The target is the bacterial divalent-cation tolerance protein CutA, a small protein whose family is known for forming trimers.

Target sequence (CutA): MNDPLLVLTTYPDQEGAERLAAELVRARLAACVNVLPAVRSFYLWEGRENSGTEHQLFIKTRDALYPQVESAILDAHPYELPEIIATTISRGLPGYLNWIESSTS

Starting binder, a nanobody: EVQLVESGGGTVQPGGSLRLSCEVSGTDFSLFILGWDRQAPGKQRELVATIRKLGTTIYADSVKGRFAISRDKDKNTVYLEMNNLKPEDTAVYYCDVYRLRFPGLDAIYSWGQGTQVTVSS

Predicted structure:
């Protein structure tokens, strides 16, 4: 089993986030994508405090597919530097983890 | 400042073809999602075609199979090949570019003056 991977990204609007989610699943690059309600992001930029609204995506996939997931996000993303980060899923319900593998390619 | 100049419009008979061009200046072309929209008299502006940053193309159902979007990075130019044109394709066609920098910061969404396409017998 290739290690299950959780990829996190954000998107500026709800409709675009949902389109990206559907595209990833349709392409079998993700087994499931959660699109959360709007979140507030806070950060420093050029020494100043900034904040904005965006939408968080949780992408359940496999480690071997990360390059393709990254490319799909970059392709569709309006941000100059989109958030794309990942962590391994170290534990899970075995049936669900198996489903992640069988639903992705 | 981003500037876009559309060209290549004109009048053609049904079934004819046109190639639209859009020169993009004042920016790094590769950082943008690029597209073509159109607006017919009395109608809302509608998406026709998009080419994404890594080259994926997306089309409105009404033009799929007849229109093709492409780009030439060396010439900073976006193209729309329009084939088998129909009277309902009559509209002003706008080239557009879209990018965000960061959440809550400046969005860039710009379009040109448009080029008229008229399909009539």
């Amino acid at each position: 089993m290739n290690d299950p991977l959780l990829v996190l990204t954000t998107y500026p609007d709800q409709e675009g986030a949902e389109r990206l989610a559907a595209e990833l699943v349709r392409a079998r690059l993700a087994a499931c994508v959660n699109v959360l309600p709007a979140v507030r992001s806070f950060y420093l930029w050029e020494g100043r405090e900034n904040s904005g609204t965006e939408h968080q995506l949780f992408i359940k996939t496999r480690d071997a597919l990360y390059p393709q997931v990254e490319s799909a996000i970059l392709d569709a993303h309006p941000y100059e530097l989109p958030e794309i980060i990942a962590t391994t899923i170290s534990r899970g319900l075995p049936g669900y983890l198996n489903w992640i593998e069988s639903s992705t390619s | 400042e981003v500037q876009l100049v559309e060209s290549g419009g004109g009048t053609v008979q049904p079934g004819g073809s046109l190639r639209l061009s859009c020169e993009v200046s004042g920016t790094d072309f590769s950082l943008f999602i690029l597209g073509w929209d159109r607006q017919a008299p009395g109608k809302q502006r509608e998406l026709v075609a998009t080419i994404r940053k890594l080259g994926t193309t997306i089309y409105a159902d009404s033009v799929k199979g007849r229109f093709a979007i492409s780009r030439d990075k060396d010439k900073n130019t976006v193209y729309l090949e329009m084939n088998n044109l129909k009277p309902e394709d009559t509209a002003v066609y706008y080239c557009d570019v879209y990018r965000l920098r960061f959440p809550g910061l400046d969005a860039i969404y710009s379009w040109g003056q448009g080029t008229q396409v008229t399909v009539s017998s």

Residues are numbered sequentially along each chain as shown, not by an antibody scheme. Every structure here was modelled, and whether each change helped or hurt binding was likewise predicted by computation, never checked by measurement.

The site on CutA had three parts. One was a helical stretch with an acidic character, containing Glu23, Ser71, Asp75 and Ala76. Next to it ran a loop, His77 to Leu81, with Pro12 close by. The third was a strand surface bearing Tyr43, Trp45, Gly52 and Glu54.

In the starting model, the binder's CDR2 faced the helical part. Its Arg52 formed a salt bridge with target Glu23, and Lys53, Leu54 and Thr56 gathered around target Asp75. CDR3 covered the loop and the strands: Arg99 paired with target Glu80, Leu100 lay against Pro12, Pro78 and Tyr79, and Phe102, Pro103 and Leu105 reached the strand surface. From CDR1, Ile33 touched target Pro78. This nanobody was the first working design.

## Tyr98 to Trp

The first design changed Tyr98, in CDR3, to Trp. Its predicted effect on binding was neutral, and the working design stayed as it was. Tyr98 rested against target Pro78, and Trp98 did the same. Both side chains are large and aromatic, and either could plausibly cover a proline, which may be why the exchange mattered so little.

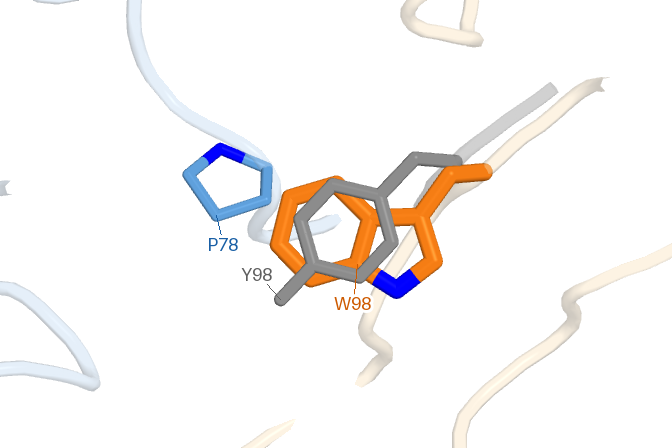
Tyr98 to Trp beside target Pro78, with the old side chain in gray, the new one in orange and the target residue in blue. Throughout, dashed lines are the polar contacts of just the one model drawn; the text counts only contacts that most of the models share.

## Lys53 to Val

This design replaced Lys53 of CDR2 with Val. The mutation was predicted to weaken binding and was not kept. Lys53 had paired backbone to backbone with target Asp75, while its side chain hydrogen-bonded to the backbone of target His77 and Tyr79. The variant could not be modelled in a trustworthy position, so its new contacts are unknown. Still, valine's side chain cannot form hydrogen bonds, and losing those two is a likely part of the cost.

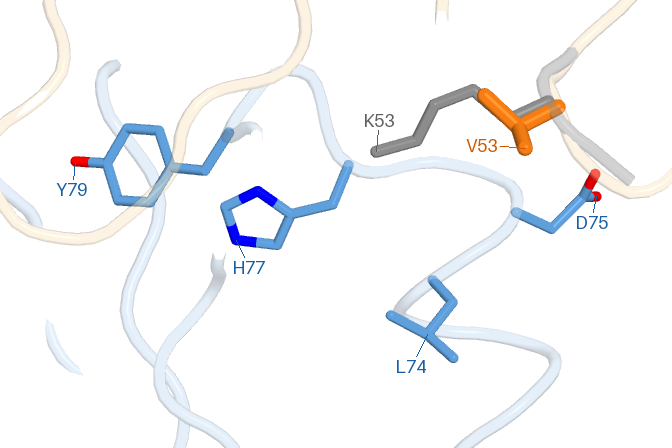
Lys53 to Val, laid onto the earlier design's pose, near target Leu74, Asp75, His77 and Tyr79.

## Tyr98 to Phe

Here Tyr98 became Phe, which removes only the hydroxyl group. The change was computed to be neutral, so the working design kept its tyrosine. Phe98 held the same contact with target Pro78. Because Tyr98 had shown no hydrogen bond to the target, the hydroxyl probably contributed little at this position.

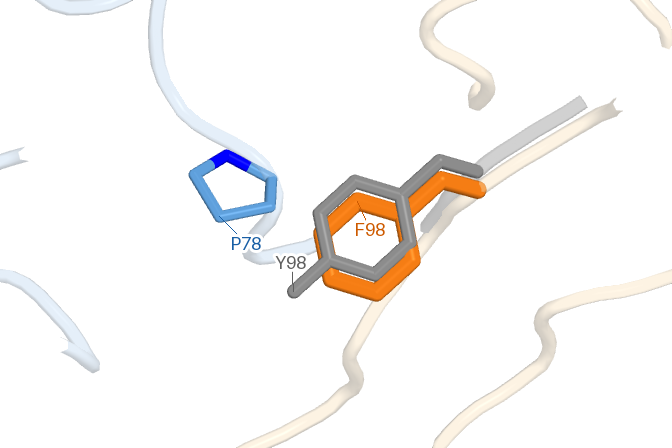
Tyr98 to Phe, with target Pro78 drawn.

## Pro103 to Asp

Pro103, in CDR3, was changed to Asp. This was computed to be unfavorable, and the mutation was dropped. Pro103 sat against target Gly52, Glu54 and Tyr79, and its backbone hydrogen-bonded to target Tyr43. No reliable placement was obtained for the Asp103 variant. A reasonable inference is that a negative charge was poorly suited to a spot beside target Glu54, which is also negative.

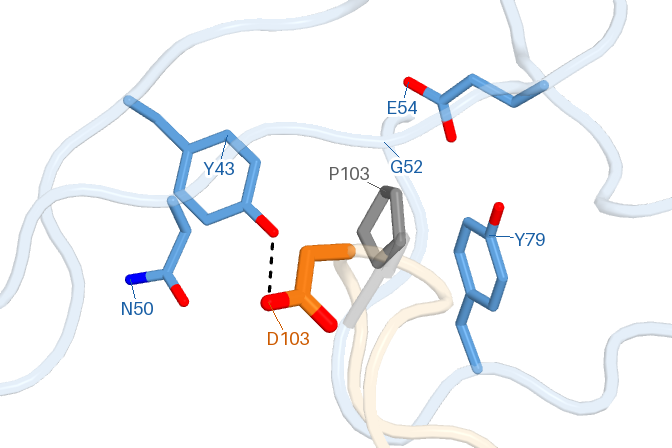
Pro103 to Asp among target Tyr43, Asn50, Gly52, Glu54 and Tyr79.

## Thr56 to Val

Thr56, in CDR2, was replaced by Val, a side chain of nearly the same size. The mutation was predicted to destabilize the complex, and Thr56 was retained. Its side chain had hydrogen-bonded to target Asp75. The model of the variant was too uncertain to show what replaced that bond, but valine has no hydroxyl with which to make it, and that is the simplest explanation.

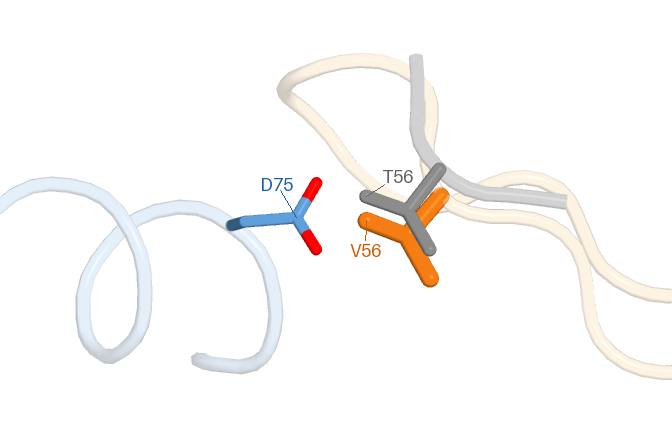
Thr56 to Val, facing target Asp75.

## Leu31 to Ile

This design exchanged Leu31, in CDR1, for its isomer Ile. The predicted effect was positive, and Ile31 was carried forward into the working design. The contacts do not account for the gain. Leu31 had only grazed target Glu80, and Ile31 made no lasting contact at all in this model. Elsewhere, Pro103 gained a contact with target Ser41, which is slim evidence for a cause.

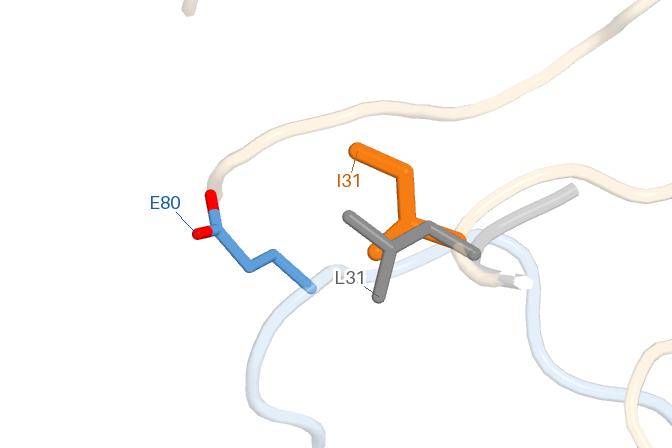
Leu31 to Ile, with target Glu80 drawn.

## Leu100 to Ile

With Ile31 in place, Leu100 at the center of CDR3 was changed to Ile. This was predicted to strengthen binding, and Ile100 joined the working design. Residue 100 kept its backbone-to-backbone hydrogen bonds with target Pro78 and Glu80, and it stayed against Pro78 and Tyr79. Ile100 also touched target Pro12, as Leu100 had in the starting model, while Pro103 lost its contact with Ser41. The branched side chain may simply have fitted this apolar pocket better, though the differences in contact are small.

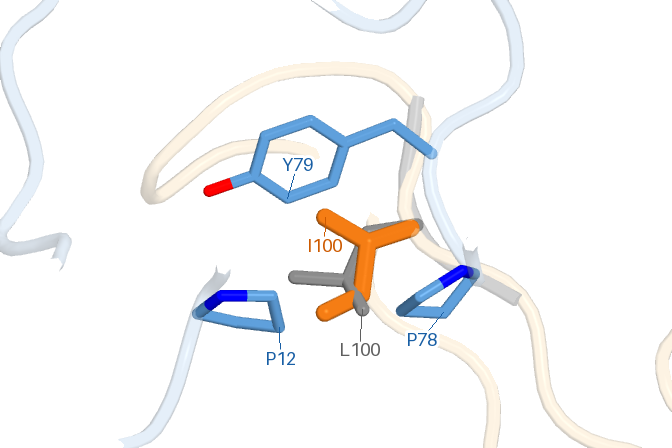
Leu100 to Ile against target Pro12, Pro78 and Tyr79.

## Leu34 to Met

Leu34, in CDR1, became Met. The exchange was predicted to leave binding essentially unchanged, and Leu34 stayed. Neither side chain had a steady contact with CutA. Swapping one apolar residue for another away from the interface would not be expected to matter much.

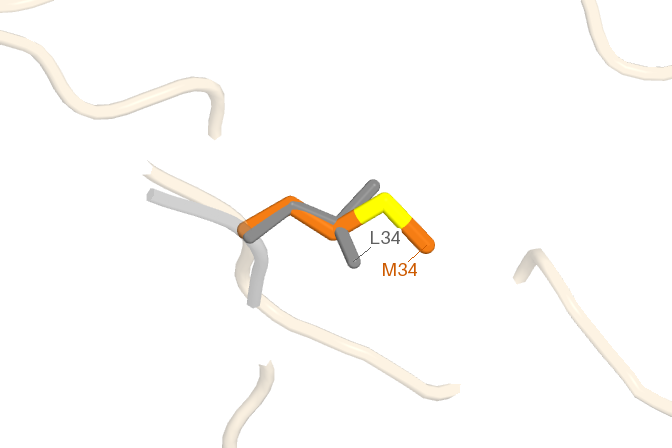
Leu34 to Met, with no target residue close enough to be drawn.

## Pro103 to Ile with Ala107 to Pro

Two CDR3 mutations were made together: Pro103 to Ile and Ala107 to Pro. The pair was computed to be favorable, and both were carried forward. Ile103 kept its neighbors Tyr43, Gly52, Glu54 and Tyr79 on the target, kept the backbone hydrogen bond to Tyr43, and added a contact with Ser41. Residue 107 did not touch the target before or after. The added apolar contact at 103 could have helped, but Pro107 might have acted through the shape of the loop, and no design separated the two.

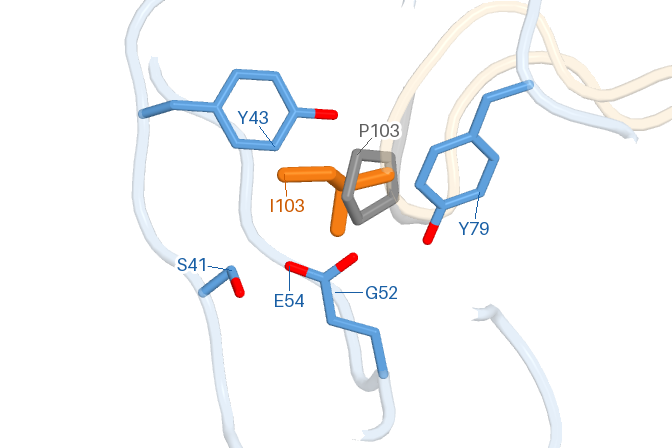
Pro103 to Ile among target Ser41, Tyr43, Gly52, Glu54 and Tyr79.

## Phe102 to Gly

Phe102, in CDR3, was cut back to Gly. The mutation was predicted to weaken binding severely, and it was rejected. Phe102 had covered target Tyr43, Trp45 and Leu81. Gly102 formed backbone hydrogen bonds with target Glu80 and Leu81 instead, and Ile103 moved onto Trp45 and Leu81, losing its own backbone bond to Tyr43. These new contacts evidently did not compensate, probably because glycine has no side chain to cover the apolar surface.

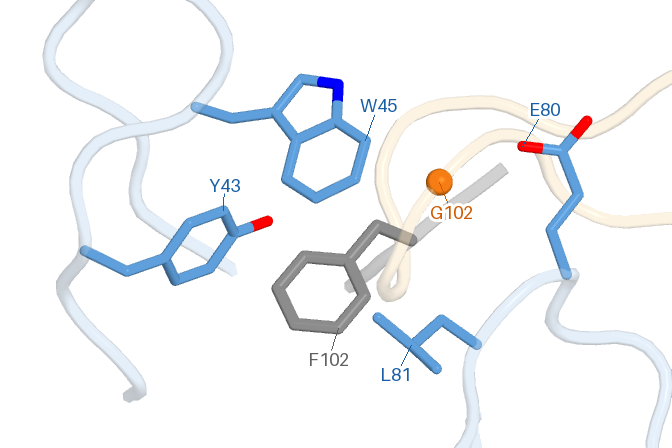
Phe102 to Gly near target Tyr43, Trp45, Glu80 and Leu81.

## Lys53 to Arg with Tyr98 to Leu

This design combined Lys53 to Arg in CDR2 with Tyr98 to Leu in CDR3. Together they were predicted to destabilize the complex by a wide margin, and neither was kept. Arg53 leaned on target Leu74 and its side chain hydrogen-bonded to the backbone of Glu80, but the bonds to Asp75, His77 and Tyr79 were gone. Leu98 no longer held target Pro78. The disturbance spread: Arg52 lost its salt bridge with target Glu23, while Arg101 gained one with target Glu46. The binder had apparently shifted, and the share of blame for each mutation cannot be assigned.

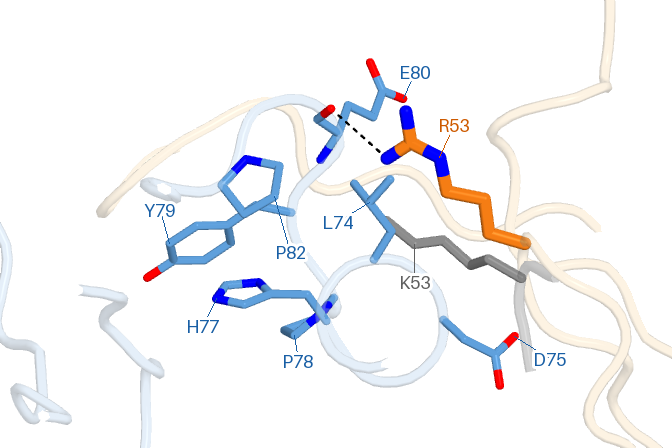
Lys53 to Arg near target Leu74, Asp75, His77, Pro78, Tyr79, Glu80 and Pro82.

## Ile33 to His

Ile33, in CDR1, was changed to His. The predicted effect was strongly negative, and Ile33 was retained. It had rested on target Pro78. His33 turned to other partners, hydrogen-bonding through its side chain to the backbone of target Asp75 and His77 and touching Ala76. Meanwhile Lys53 lost its backbone pairing with Asp75, and Arg101 and Leu105 both left target Trp45. A polar ring was probably a poor substitute for an apolar side chain here, and its new bonds came with losses elsewhere.

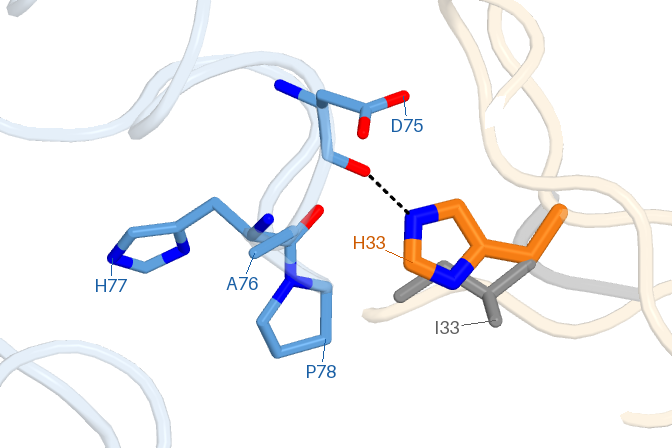
Ile33 to His near target Asp75, Ala76, His77 and Pro78.

## Phe102 to Arg

Phe102 was tested again, this time as Arg. The mutation was computed to be unfavorable, and Phe102 remained. Arg102 still lay against target Tyr43 and Trp45 and gained a hydrogen bond to Asn50, but it gave up Leu81. Ile33 also lost Pro78, and both Arg101 and Leu105 lost Trp45. Since Arg is long, bulk alone does not seem to be enough; the position appears to need an apolar aromatic side chain.

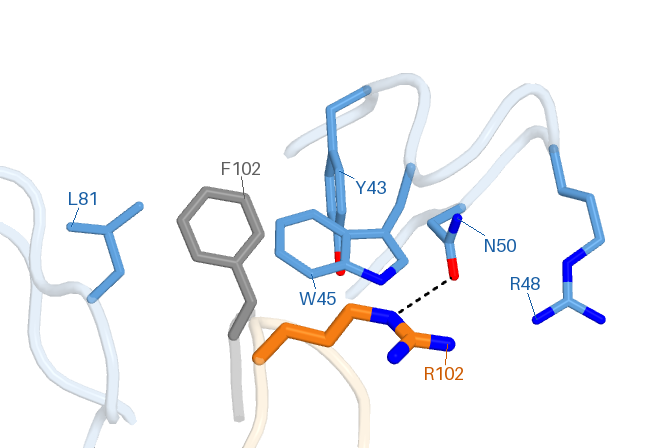
Phe102 to Arg near target Tyr43, Trp45, Arg48, Asn50 and Leu81.

## Ile31 to His

Ile31, already carried forward, was changed to His. The predicted effect was negligible, and Ile31 stayed. In the current working design it did touch target Glu80, and His31 kept that contact. This edge of the interface seems to tolerate either an apolar or a polar side chain.

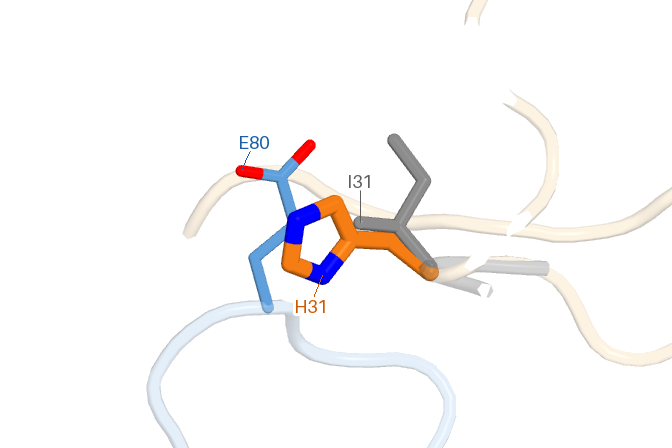
Ile31 to His beside target Glu80.

## Arg52 to Ser

Arg52, in CDR2, was shortened to Ser. This was predicted to weaken binding greatly, and the mutation was discarded. Arg52 had held a salt bridge with target Glu23 while lying against Asp75 and Ala76. Ser52 hydrogen-bonded to Asp75 but could not reach Glu23, and Lys53 lost its backbone pairing with Asp75 and its bond to Tyr79. Losing a positive charge opposite an acidic patch is the likeliest reason.

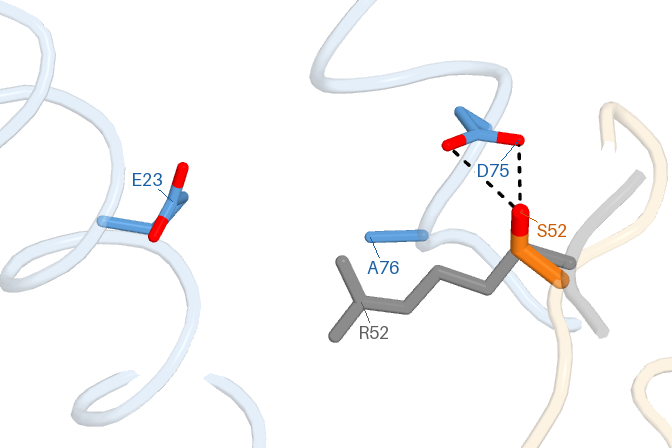
Arg52 to Ser near target Glu23, Asp75 and Ala76.

## Thr56 to Tyr

Thr56 was changed to Tyr, a much larger side chain. The mutation was computed to be highly unfavorable, and Thr56 was kept. On paper Tyr56 gained contacts: a hydrogen bond to target Glu23, a backbone bond to Asp75, and packing against Glu23, Asp75 and Ala76. It lost the threonine side chain's bond to Asp75, however, while Ile31 left Glu80 and Arg101 left Trp45. The larger ring may have crowded the space and displaced its neighbors.

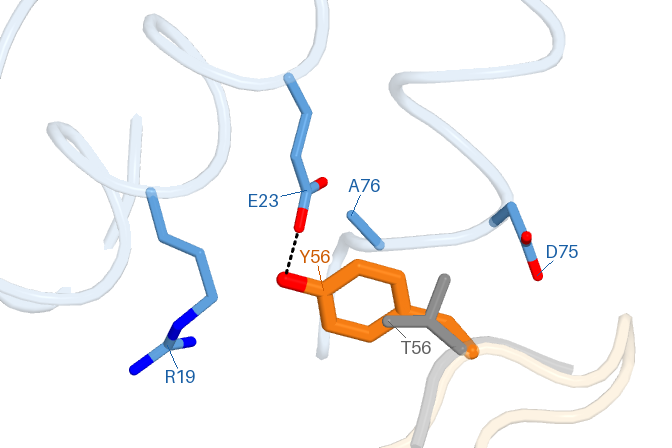
Thr56 to Tyr, the old binder laid onto the new pose, near target Arg19, Glu23, Asp75 and Ala76.

## The best design

The overall best was the working design with Ile31, Ile100, Ile103 and Pro107, predicted to bind far more strongly than the starting nanobody.

Final binder: EVQLVESGGGTVQPGGSLRLSCEVSGTDFSIFILGWDRQAPGKQRELVATIRKLGTTIYADSVKGRFAISRDKDKNTVYLEMNNLKPEDTAVYYCDVYRIRFIGLDPIYSWGQGTQVTVSS

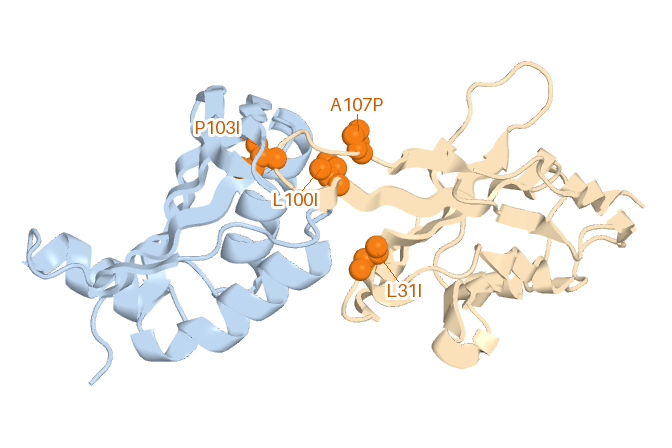
The whole final complex, with CutA in pale blue, the binder in pale orange and the side chains that differ from the start as orange spheres.

## What this target wants from a binder

The predictions favor a binder that meets CutA's acidic helical patch with positive charge and small polar groups, and its loop and strands with apolar bulk. In CDR2, Arg52 should stay to pair with target Glu23. Lys53 looks valuable for its bonds around Asp75, His77 and Tyr79: Val was unfavorable, and Arg failed only alongside a second mutation, so its own effect is open. Thr56 needs to be both small and able to hydrogen-bond to Asp75, since neither Val nor Tyr served.

Phe102 is the clearest demand in CDR3, as neither Gly nor Arg replaced it against Tyr43, Trp45 and Leu81. Ile is favored at 100, against Pro12, Pro78 and Tyr79. At 103, Ile is favored together with Pro107, and Asp is best avoided near Glu54. Position 98 accepts Tyr, Trp or Phe against Pro78; Leu is doubtful, having been tried only in a pair. In CDR1, Ile33 should remain apolar, whereas 31 is lenient, with Ile favored over Leu and His equivalent to Ile.

Avoid trading a well-placed side chain for one that merely makes more contacts. Several of the worst predictions came with new hydrogen bonds or salt bridges, paid for by losses elsewhere. Leu54, Arg99, Arg101 and Leu105 also touch the target but were never varied, so their importance remains untested.